# Shaping a minibinder against UPF0225 protein MDUV_21920

The surface this binder covered was a mixture of helix, loop and strand, with aromatic and small nonpolar side chains scattered among arginines. It belongs to MDUV_21920, a UPF0225 protein from Actinomycetes, and the sequence used may represent just one domain.

Target sequence: MPIIAPVPTAGSESNNATASVVVVGASASTSARRPIPRGYVRTAVRQTAGVRPDRPCPCGSTADYGSCCQPLHLGERQADTAEQLMRSRYSAYVAGDATYVWRTWHPRTRPSDVDDDISVTWTRLQIVDIAAGGIDDDVGEVEFLAHHRHGVLHERSRFARRAGRWFYLDGDILD

The binder had 64 residues and three helices.

Starting binder sequence: VRLSDFRGYTGEELRLFDEHHERFIDRLAARYTPEQLRARTSTEVTAQVFAEFQRFRARRRAAA

Predicted structure:
């Protein structure tokens, strides 16, 4: 599932917009998931659903989305560090870019039924700790707080680089 | 490759795709240096994985 709300098992998931509800719910229900739909893409109708290239990047960098996370979402560049991957995945959730979230999830650990309705209303990202995950590393951890109007998701996420690419593996929800 | 390209895949086919994707990554890591791998985009890699798997899927469906 998402790096923002990790699932102890890869088969359960949910990317719930209300952070405190997500934390309390522990597992979003969801056998109601439907096949990966073309309609999701049509509904967005814009270049990137909900984030414009000339607006501040949701990840909290000082750059605009178009010069920060959007090139990664478009596949024009790859994340160089675990932190950059984590920030870009956070932005993808805000933008509703389910393909990017799926593409950057390690194939060994990603859910076999990917939910294409992933948009969330996160308001702020705060990095709390980073262990390894640098440009010369093959593993890394990033601990963060993802703020929401009604709560905070606190997660320590694990990442691995394989074949030159960083992937999200899984994580622990703290508190 | 976009998630909509998996329209009509069964849960089993999605699992098989993930296994194929992992093996493809292992093959890339065995054949290329880290520098060479950084020059390839994730969309190019995923497109190659998808093309290979589509041929496998077609054969598997024809045999079923």
């Amino acid at each position: 599932m998402p790096i923002i709300a990790p699932v102890p098992t890869a088969g359960s998931e949910s990317n719930n917009a209300t952070a405190s509800v997500v934390v309390v719910g522990a597992s979003a229900s969801t056998s109601a998931r439907r096949p990966i739909p073309r309609g999701y893409v049509r509904t967005a109708v814009r270049q990137t659903a909900g984030v414009r290239p000339d607006r501040p990047c949701p990840c909290g960098s000082t750059a605009d989305y178009g010069s920060c996370c959007q090139p990664l979402h478009l596949g024009e560049r790859q994340a160089d560090t675990a932190e950059q991957l984590m920030r870009s995945r956070y932005s993808a959730y805000v933008a509703g870019d389910a393909t990017y979230v799926w593409r950057t999830w390690h194939p060994r650990t990603r859910p076999s039924d990917v939910d294409d309705d992933i948009s969330v209303t996160w308001t702020r990202l705060q990095i709390v700790d980073i262990a390894a995950g640098g440009i010369d590393d093959d593993v890394g951890e990033v601990e963060f707080l993802a703020h929401h109007r009604h709560g905070v998701l606190h997660e320590r996420s694990r990442f691995a680089r394989r074949a030159g690419r960083w992937f999200y593996l899984d994580g622990d929800i703290l508190d | 490759v976009r998630l909509s390209d998996f329209r009509g895949y069964t849960g089993e086919e999605l699992r098989l795709f993930d296994e194929h994707h992992e093996r493809f990554i292992d093959r890339l890591a065995a054949r290329y240096t880290p520098e060479q791998l950084r020059a390839r985009t994730s969309t190019e890699v995923t497109a190659q994985v998808f093309a290979e798997f589509q041929r496998f899927r077609a054969r598997r469906r024809a045999a079923a």

All structures and outcomes here were computed, so they are plausible predictions that no measurement has confirmed. Each mutant was compared with its parent sequence, the best design up to that point.

## The N-terminal loop

The first mutant combined R7E, in the binder's opening loop, with L14V in helix 1. The old residues only grazed the target's R38 and S112, respectively. With both mutations in place, the complex was predicted to be much less stable. No reliable binding arrangement emerged. Such faint contacts did not explain the loss, and neither mutation was kept.

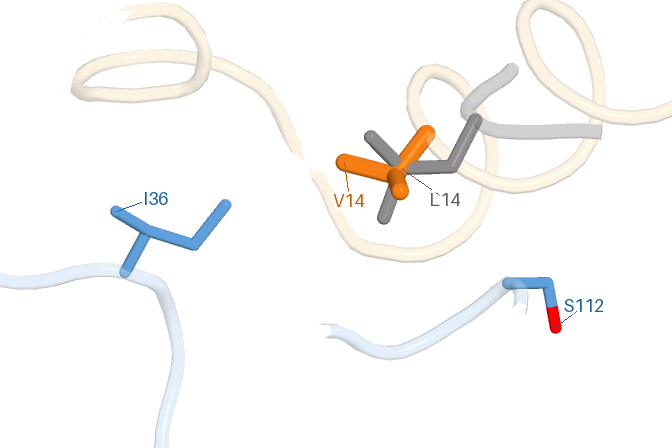
L14V laid onto the parent's pose, with the old side chain gray, the new one orange and target residues I36 and S112 blue. Here and below, any dashes link polar atoms that lie close in one sampled model; the text follows the consensus of the predictions, so the two can differ.

L3Y replaced a loop leucine that nestled against the target's I36, A98, T99, W102 and V114 and made a backbone hydrogen bond to T99. All told, this mutant was predicted to bind more weakly. It could not be placed on the target with confidence, perhaps because the rigid ring was too large for the site.

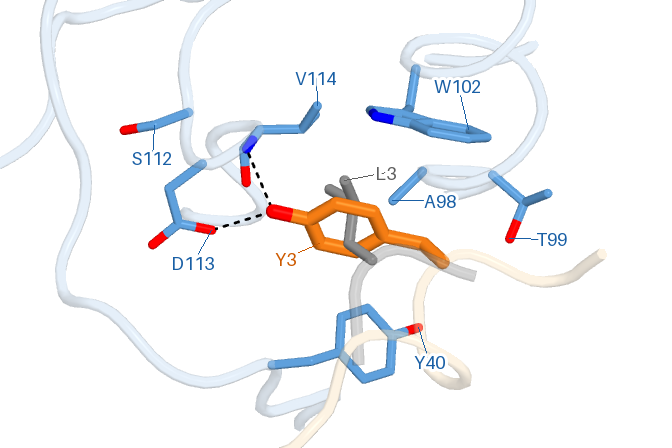
L3Y among target residues including A98, T99, W102 and V114.

L3F put phenylalanine in place of the same leucine, beside the target's W102 and V114. The modelled complex seemed far more loosely bound. Again its arrangement was uncertain. Since phenylalanine lacks tyrosine's hydroxyl, the shared problem was probably ring size or shape. The parent sequence kept L3.

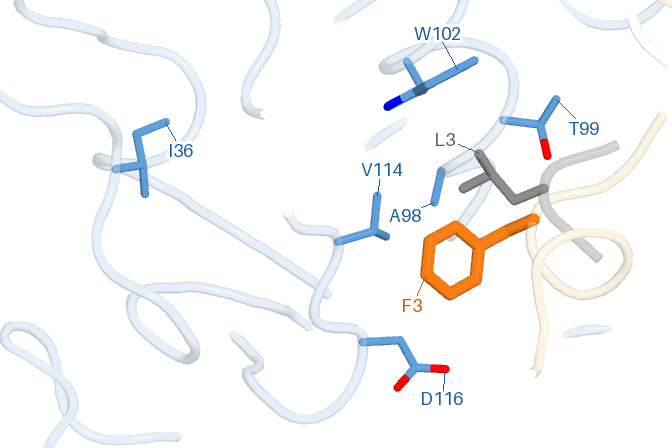
L3F with target residues I36, A98, T99, W102, V114 and D116.

## Helices 1 and 2 and their surroundings

The next mutant paired D18N in helix 1 with L37M in helix 2. D18 lay against the target's R110 in a salt bridge, while L37 rested on the target's A163. My read on the prediction: probably a large gain in affinity. N18 hydrogen-bonded to the target's R110 and the backbone of P111, and M37 kept the A163 contact while adding a backbone hydrogen bond to the target's R165. Unlike aspartate, asparagine can donate hydrogen bonds as well as accept them, which may suit an exposed loop backbone. Both mutations entered the parent sequence.

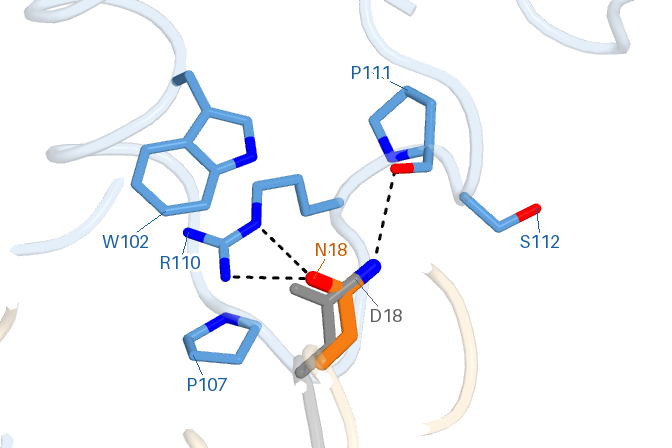
D18N with target residues W102, P107, R110, P111 and S112.

A29K lengthened a helix 1 alanine that sat against the target's A163. Once the binder acquired this lysine, the complex was expected to be less stable. The binder docked differently, with K29 just brushing the target's E76. The original arrangement may have had no room for a long side chain, and A29 stayed.

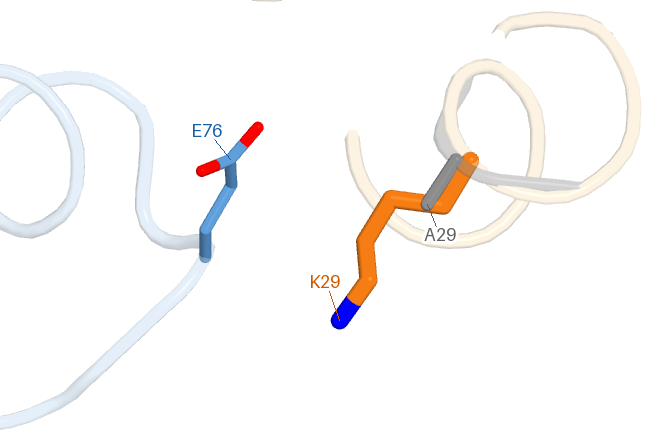
A29K near target residue E76, with the old binder laid onto the new pose.

M37L restored leucine where methionine touched the target's A163 and bonded through its backbone to R165. Overall, this mutant was predicted to bind about as strongly as its parent. L37 held on to A163 but lost the hydrogen bond. Because it differed from the start only by D18N, the earlier gain probably came mostly from the asparagine. The parent sequence retained M37.

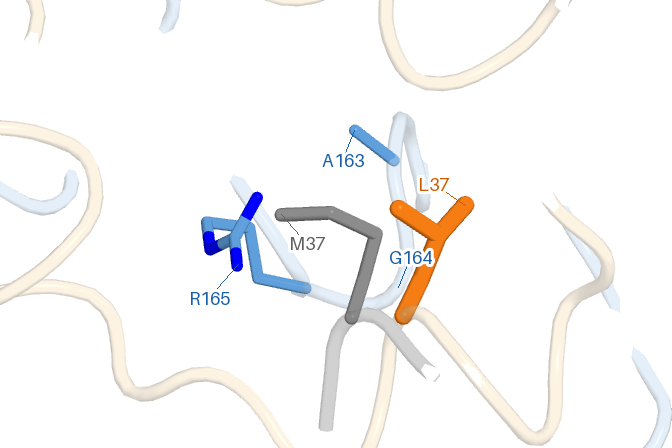
M37L beside target residues A163, G164 and R165.

N18Q and H21F changed neighbors on helix 1. Both old residues hydrogen-bonded to the target's R110; N18 also reached the P111 backbone, and H21 leaned on P107. With this pair, the modelled complex seemed much looser. No dependable placement was found. Lengthening the amide and removing histidine's ring nitrogens may have disrupted the hydrogen bonding, though their effects could not be separated. Both were dropped.

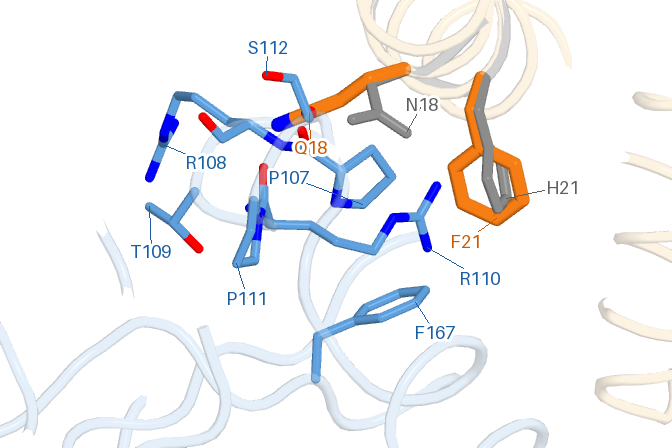
N18Q and H21F laid onto the parent's pose, near target residues including P107, R110 and P111.

D26A removed the helix 1 carboxylate that formed a salt bridge with the target's R162. My reading of the model: probably a large loss in affinity. A26 made no lasting contact, and the binder adopted a different position. The charge pair likely helped anchor this helix, and D26 remained.

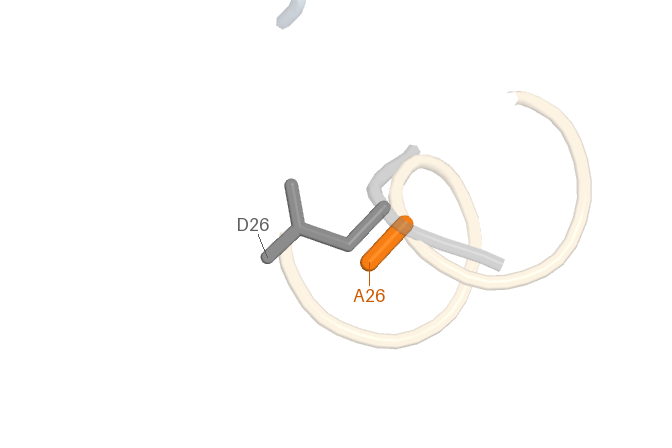
D26A with the old binder laid onto the new pose and no target residue close enough to draw.

L3E and H21E introduced two acids. L3 had covered the target's A98, T99, W102, V114 and D116, and H21 had met its P107 and R110. Given these glutamates, the binder was predicted to form a much less stable complex. Its position was unresolved. A charge in a largely nonpolar site near the target's D116 could be costly, but either mutation might have been responsible, and neither was retained.

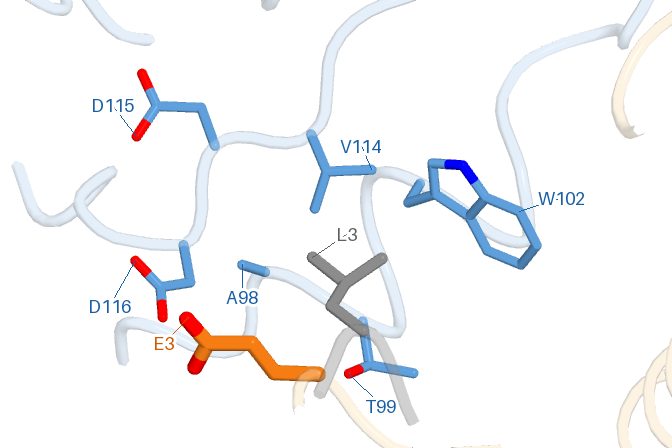
L3E laid onto the parent's pose, near target residues including W102, V114 and D116.

## Around the target's R162 and R165

M37L came next with V45W in helix 3. M37 contacted the target's A163 and R165, whereas V45 scarcely reached R165. On balance, the double mutant was predicted to bind no differently. L37 preserved methionine's contacts, and W45 still only skimmed R165, suggesting that its extra bulk lay mostly outside the interface. The parent sequence was unchanged.

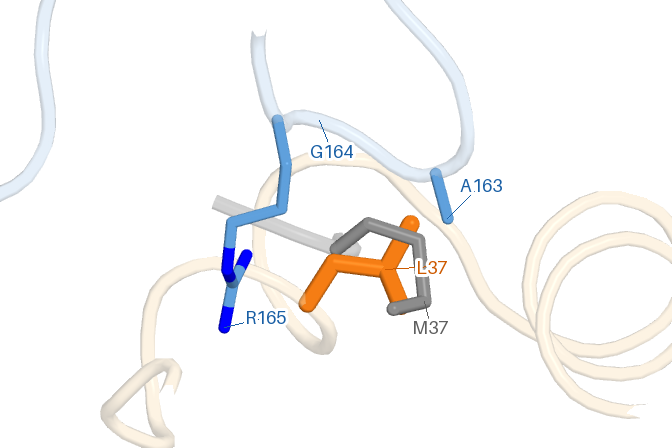
M37L in the double mutant, with target residues A163, G164 and R165.

A29I put a branched side chain where alanine met the target's A163. With this mutation, the computed complex seemed far less tightly bound. I29 touched the target's R162 as well as A163, while binder E22 lost contact with the target's H106. As with lysine, crowding was a possible cause, although the contacts alone did not account for so large a loss. Alanine stayed.

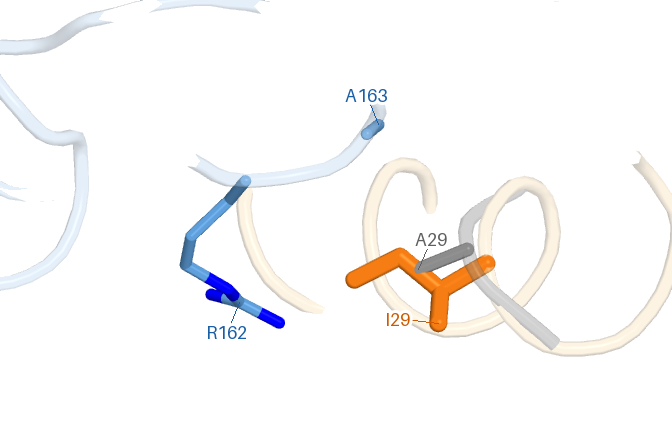
A29I beside target residues R162 and A163.

S42D changed a helix 3 serine that lay against the target's R103 and hydrogen-bonded to it. My take on this prediction: probably a large rise in affinity. D42 formed salt bridges with the target's R103 and R165, and its backbone hydrogen-bonded to that of G75. A carboxylate between arginines plausibly outweighed the contacts that binder T41 and T43 gave up. S42D joined D18N and L37M in the parent sequence.

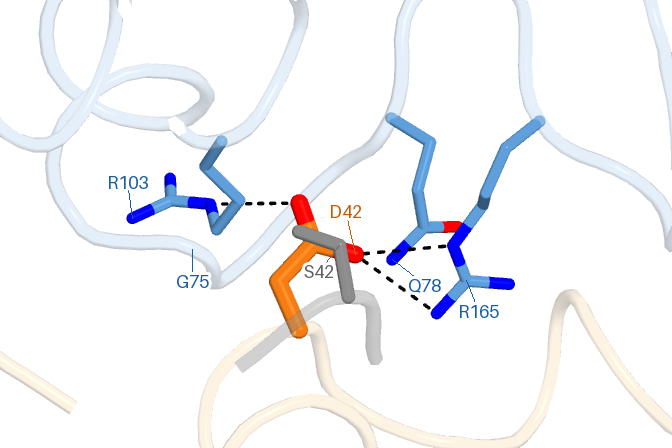
S42D with target residues G75, Q78, R103 and R165.

## The target's aromatic residues, W102 and F167

L3V shortened the leucine lying on the target's A98, T99, W102, V114 and D116. With valine there, the complex was expected to be about as stable as before. V3 reached the same residues and made a backbone hydrogen bond to T99. The site apparently accepted branched aliphatic side chains more readily than rings. The parent sequence kept leucine.

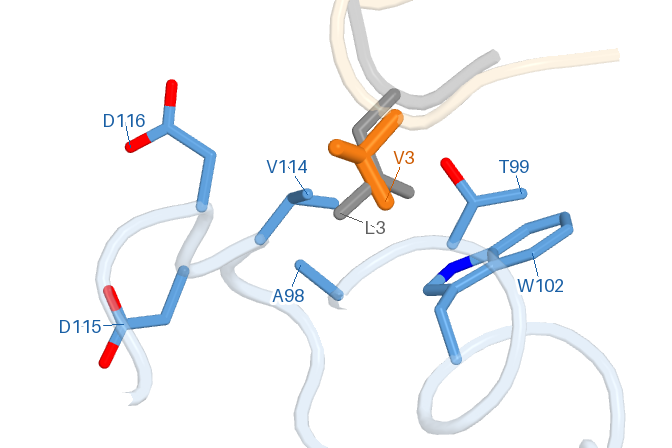
L3V among target residues including A98, T99, W102 and V114.

F17Y added a hydroxyl to the helix 1 ring resting on the target's W102. Altogether, this mutant was predicted to bind less strongly. Y17 still met W102, so the cause was not obvious, though the hydroxyl may have been partly buried without a partner. F17 was retained.

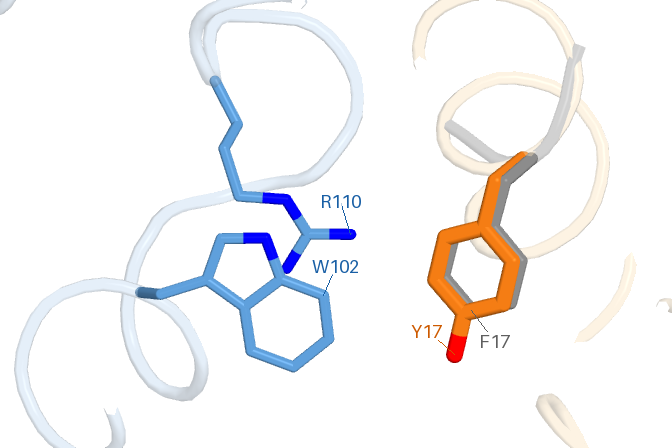
F17Y with target residues W102 and R110.

I25Q replaced a helix 1 isoleucine tucked against the target's P107, R162 and F167. With glutamine, the modelled complex seemed much more loosely held. Q25 kept only the F167 contact. A polar amide was probably a poor substitute for branched hydrocarbon on this patch, and I25 stayed.

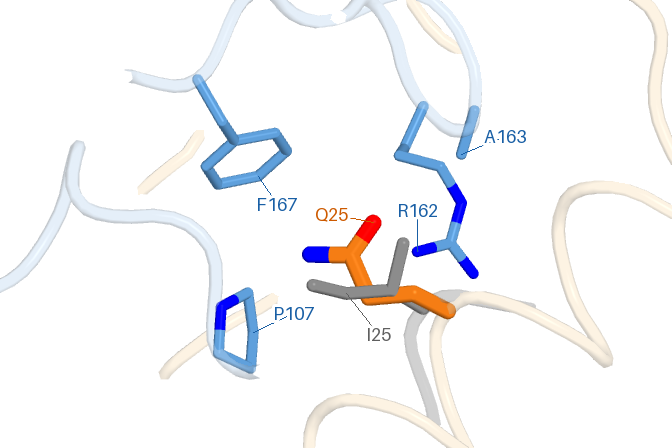
I25Q with target residues P107, R162, A163 and F167.

F6I and A29M altered a loop phenylalanine on the target's W102 and the alanine now touching its R162 and A163. My read on the computed result: probably a steep drop in affinity. Both new residues kept those partners, leaving the loss unexplained by their contacts. It fitted the other enlargements at position 29, but F6I could also have contributed. Neither was carried forward.

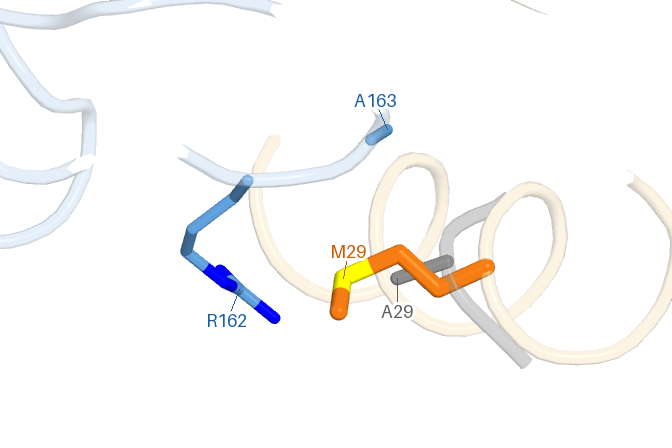
A29M beside target residues R162 and A163.

## Along the target's loops

M37L was made again, now alongside D42, with methionine still touching the target's A163 and bonding through its backbone to R165. In this background, the complex was predicted to be less stable. L37 kept A163 and lost the hydrogen bond, but that had happened before without a penalty. Methionine's value apparently depended on its surroundings, and it stayed.

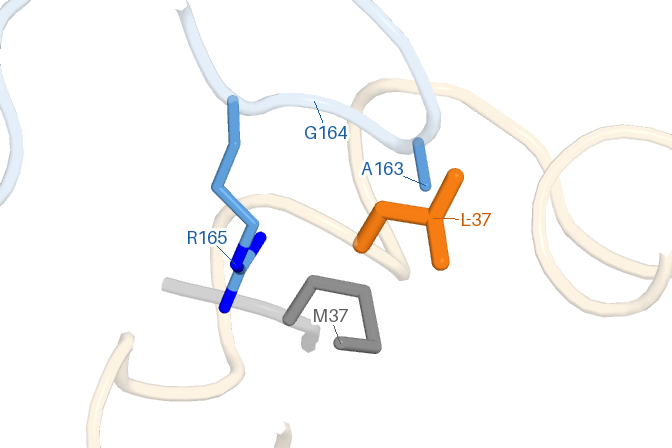
M37L with target residues A163, G164 and R165.

F17D and E22Y changed helix 1 where F17 met the target's W102 and E22 lay along its H106 and R108. All told, this mutant was predicted to bind far more weakly. No convincing complex emerged. Trading a ring for a charge beside tryptophan was a plausible cause, but the tyrosine's share was unknown. Both mutations were set aside.

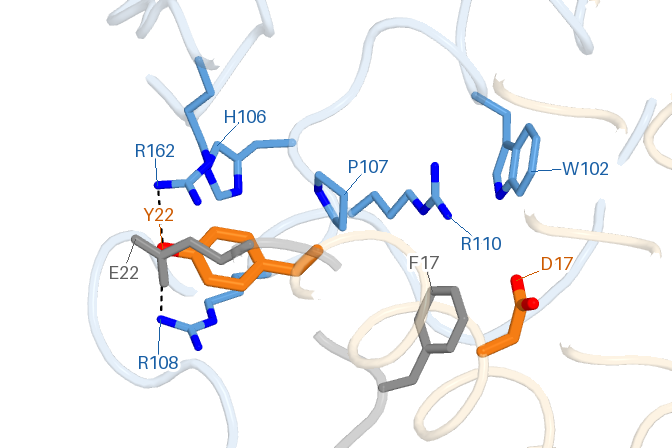
F17D and E22Y near target residues including W102, H106 and R108.

R40L replaced a binder loop arginine whose backbone hydrogen-bonded to the target's Q78 and R165. With leucine, the predicted complex seemed much more loosely bound. Those bonds survived, but the binder shifted and its I25 lost contact with the target's P107 and R162. Arginine may have helped position the binder indirectly, and the parent sequence kept it.

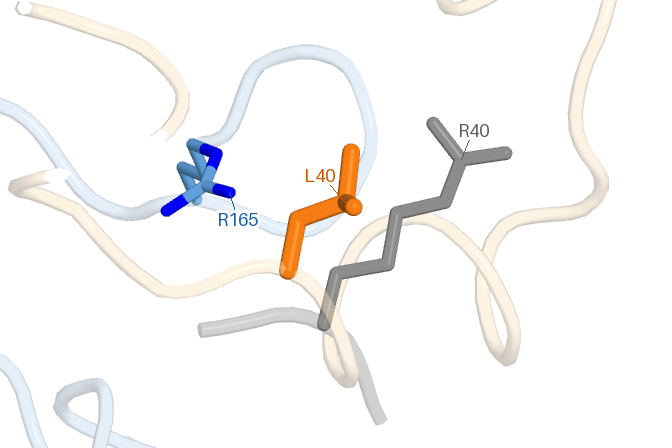
R40L beside target residue R165.

## What this target wants from a binder

The best design carried D18N, L37M and S42D, and was predicted to bind far more strongly than the start.

Final binder sequence: VRLSDFRGYTGEELRLFNEHHERFIDRLAARYTPEQMRARTDTEVTAQVFAEFQRFRARRRAAA

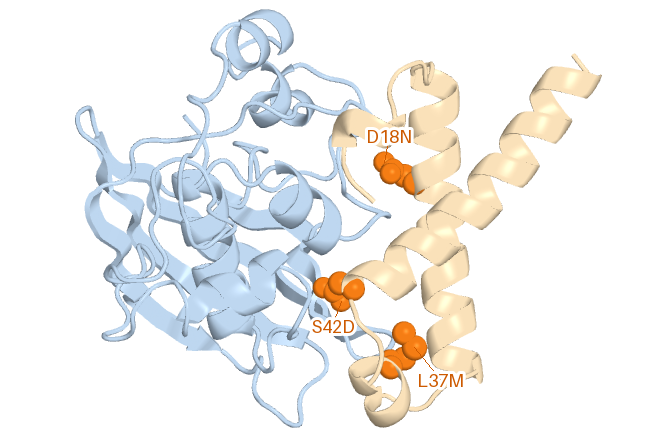
The whole final complex, with the target pale blue, the binder pale orange and side chains that differ from the start as orange spheres.

The predictions favored acids at particular target arginines: binder D42 between R103 and R165, and binder D26 against R162. At the target's R110 loop they preferred neutral asparagine to aspartate at binder position 18, with H21 hydrogen-bonding alongside it.

For nonpolar contacts, they favored leucine or valine at binder position 3 and phenylalanine at 17, gathered with F6 around the target's W102, plus isoleucine at 25 against the target's P107 and F167. The binder also fared best with alanine at 29 and arginine at 40, while methionine at 37 beat leucine only once D42 was present. The changes to avoid, according to these predictions, were rings at 3, added polarity at 17 or 25, extra bulk at 29, and removal of the charged side chains at 26 or 40.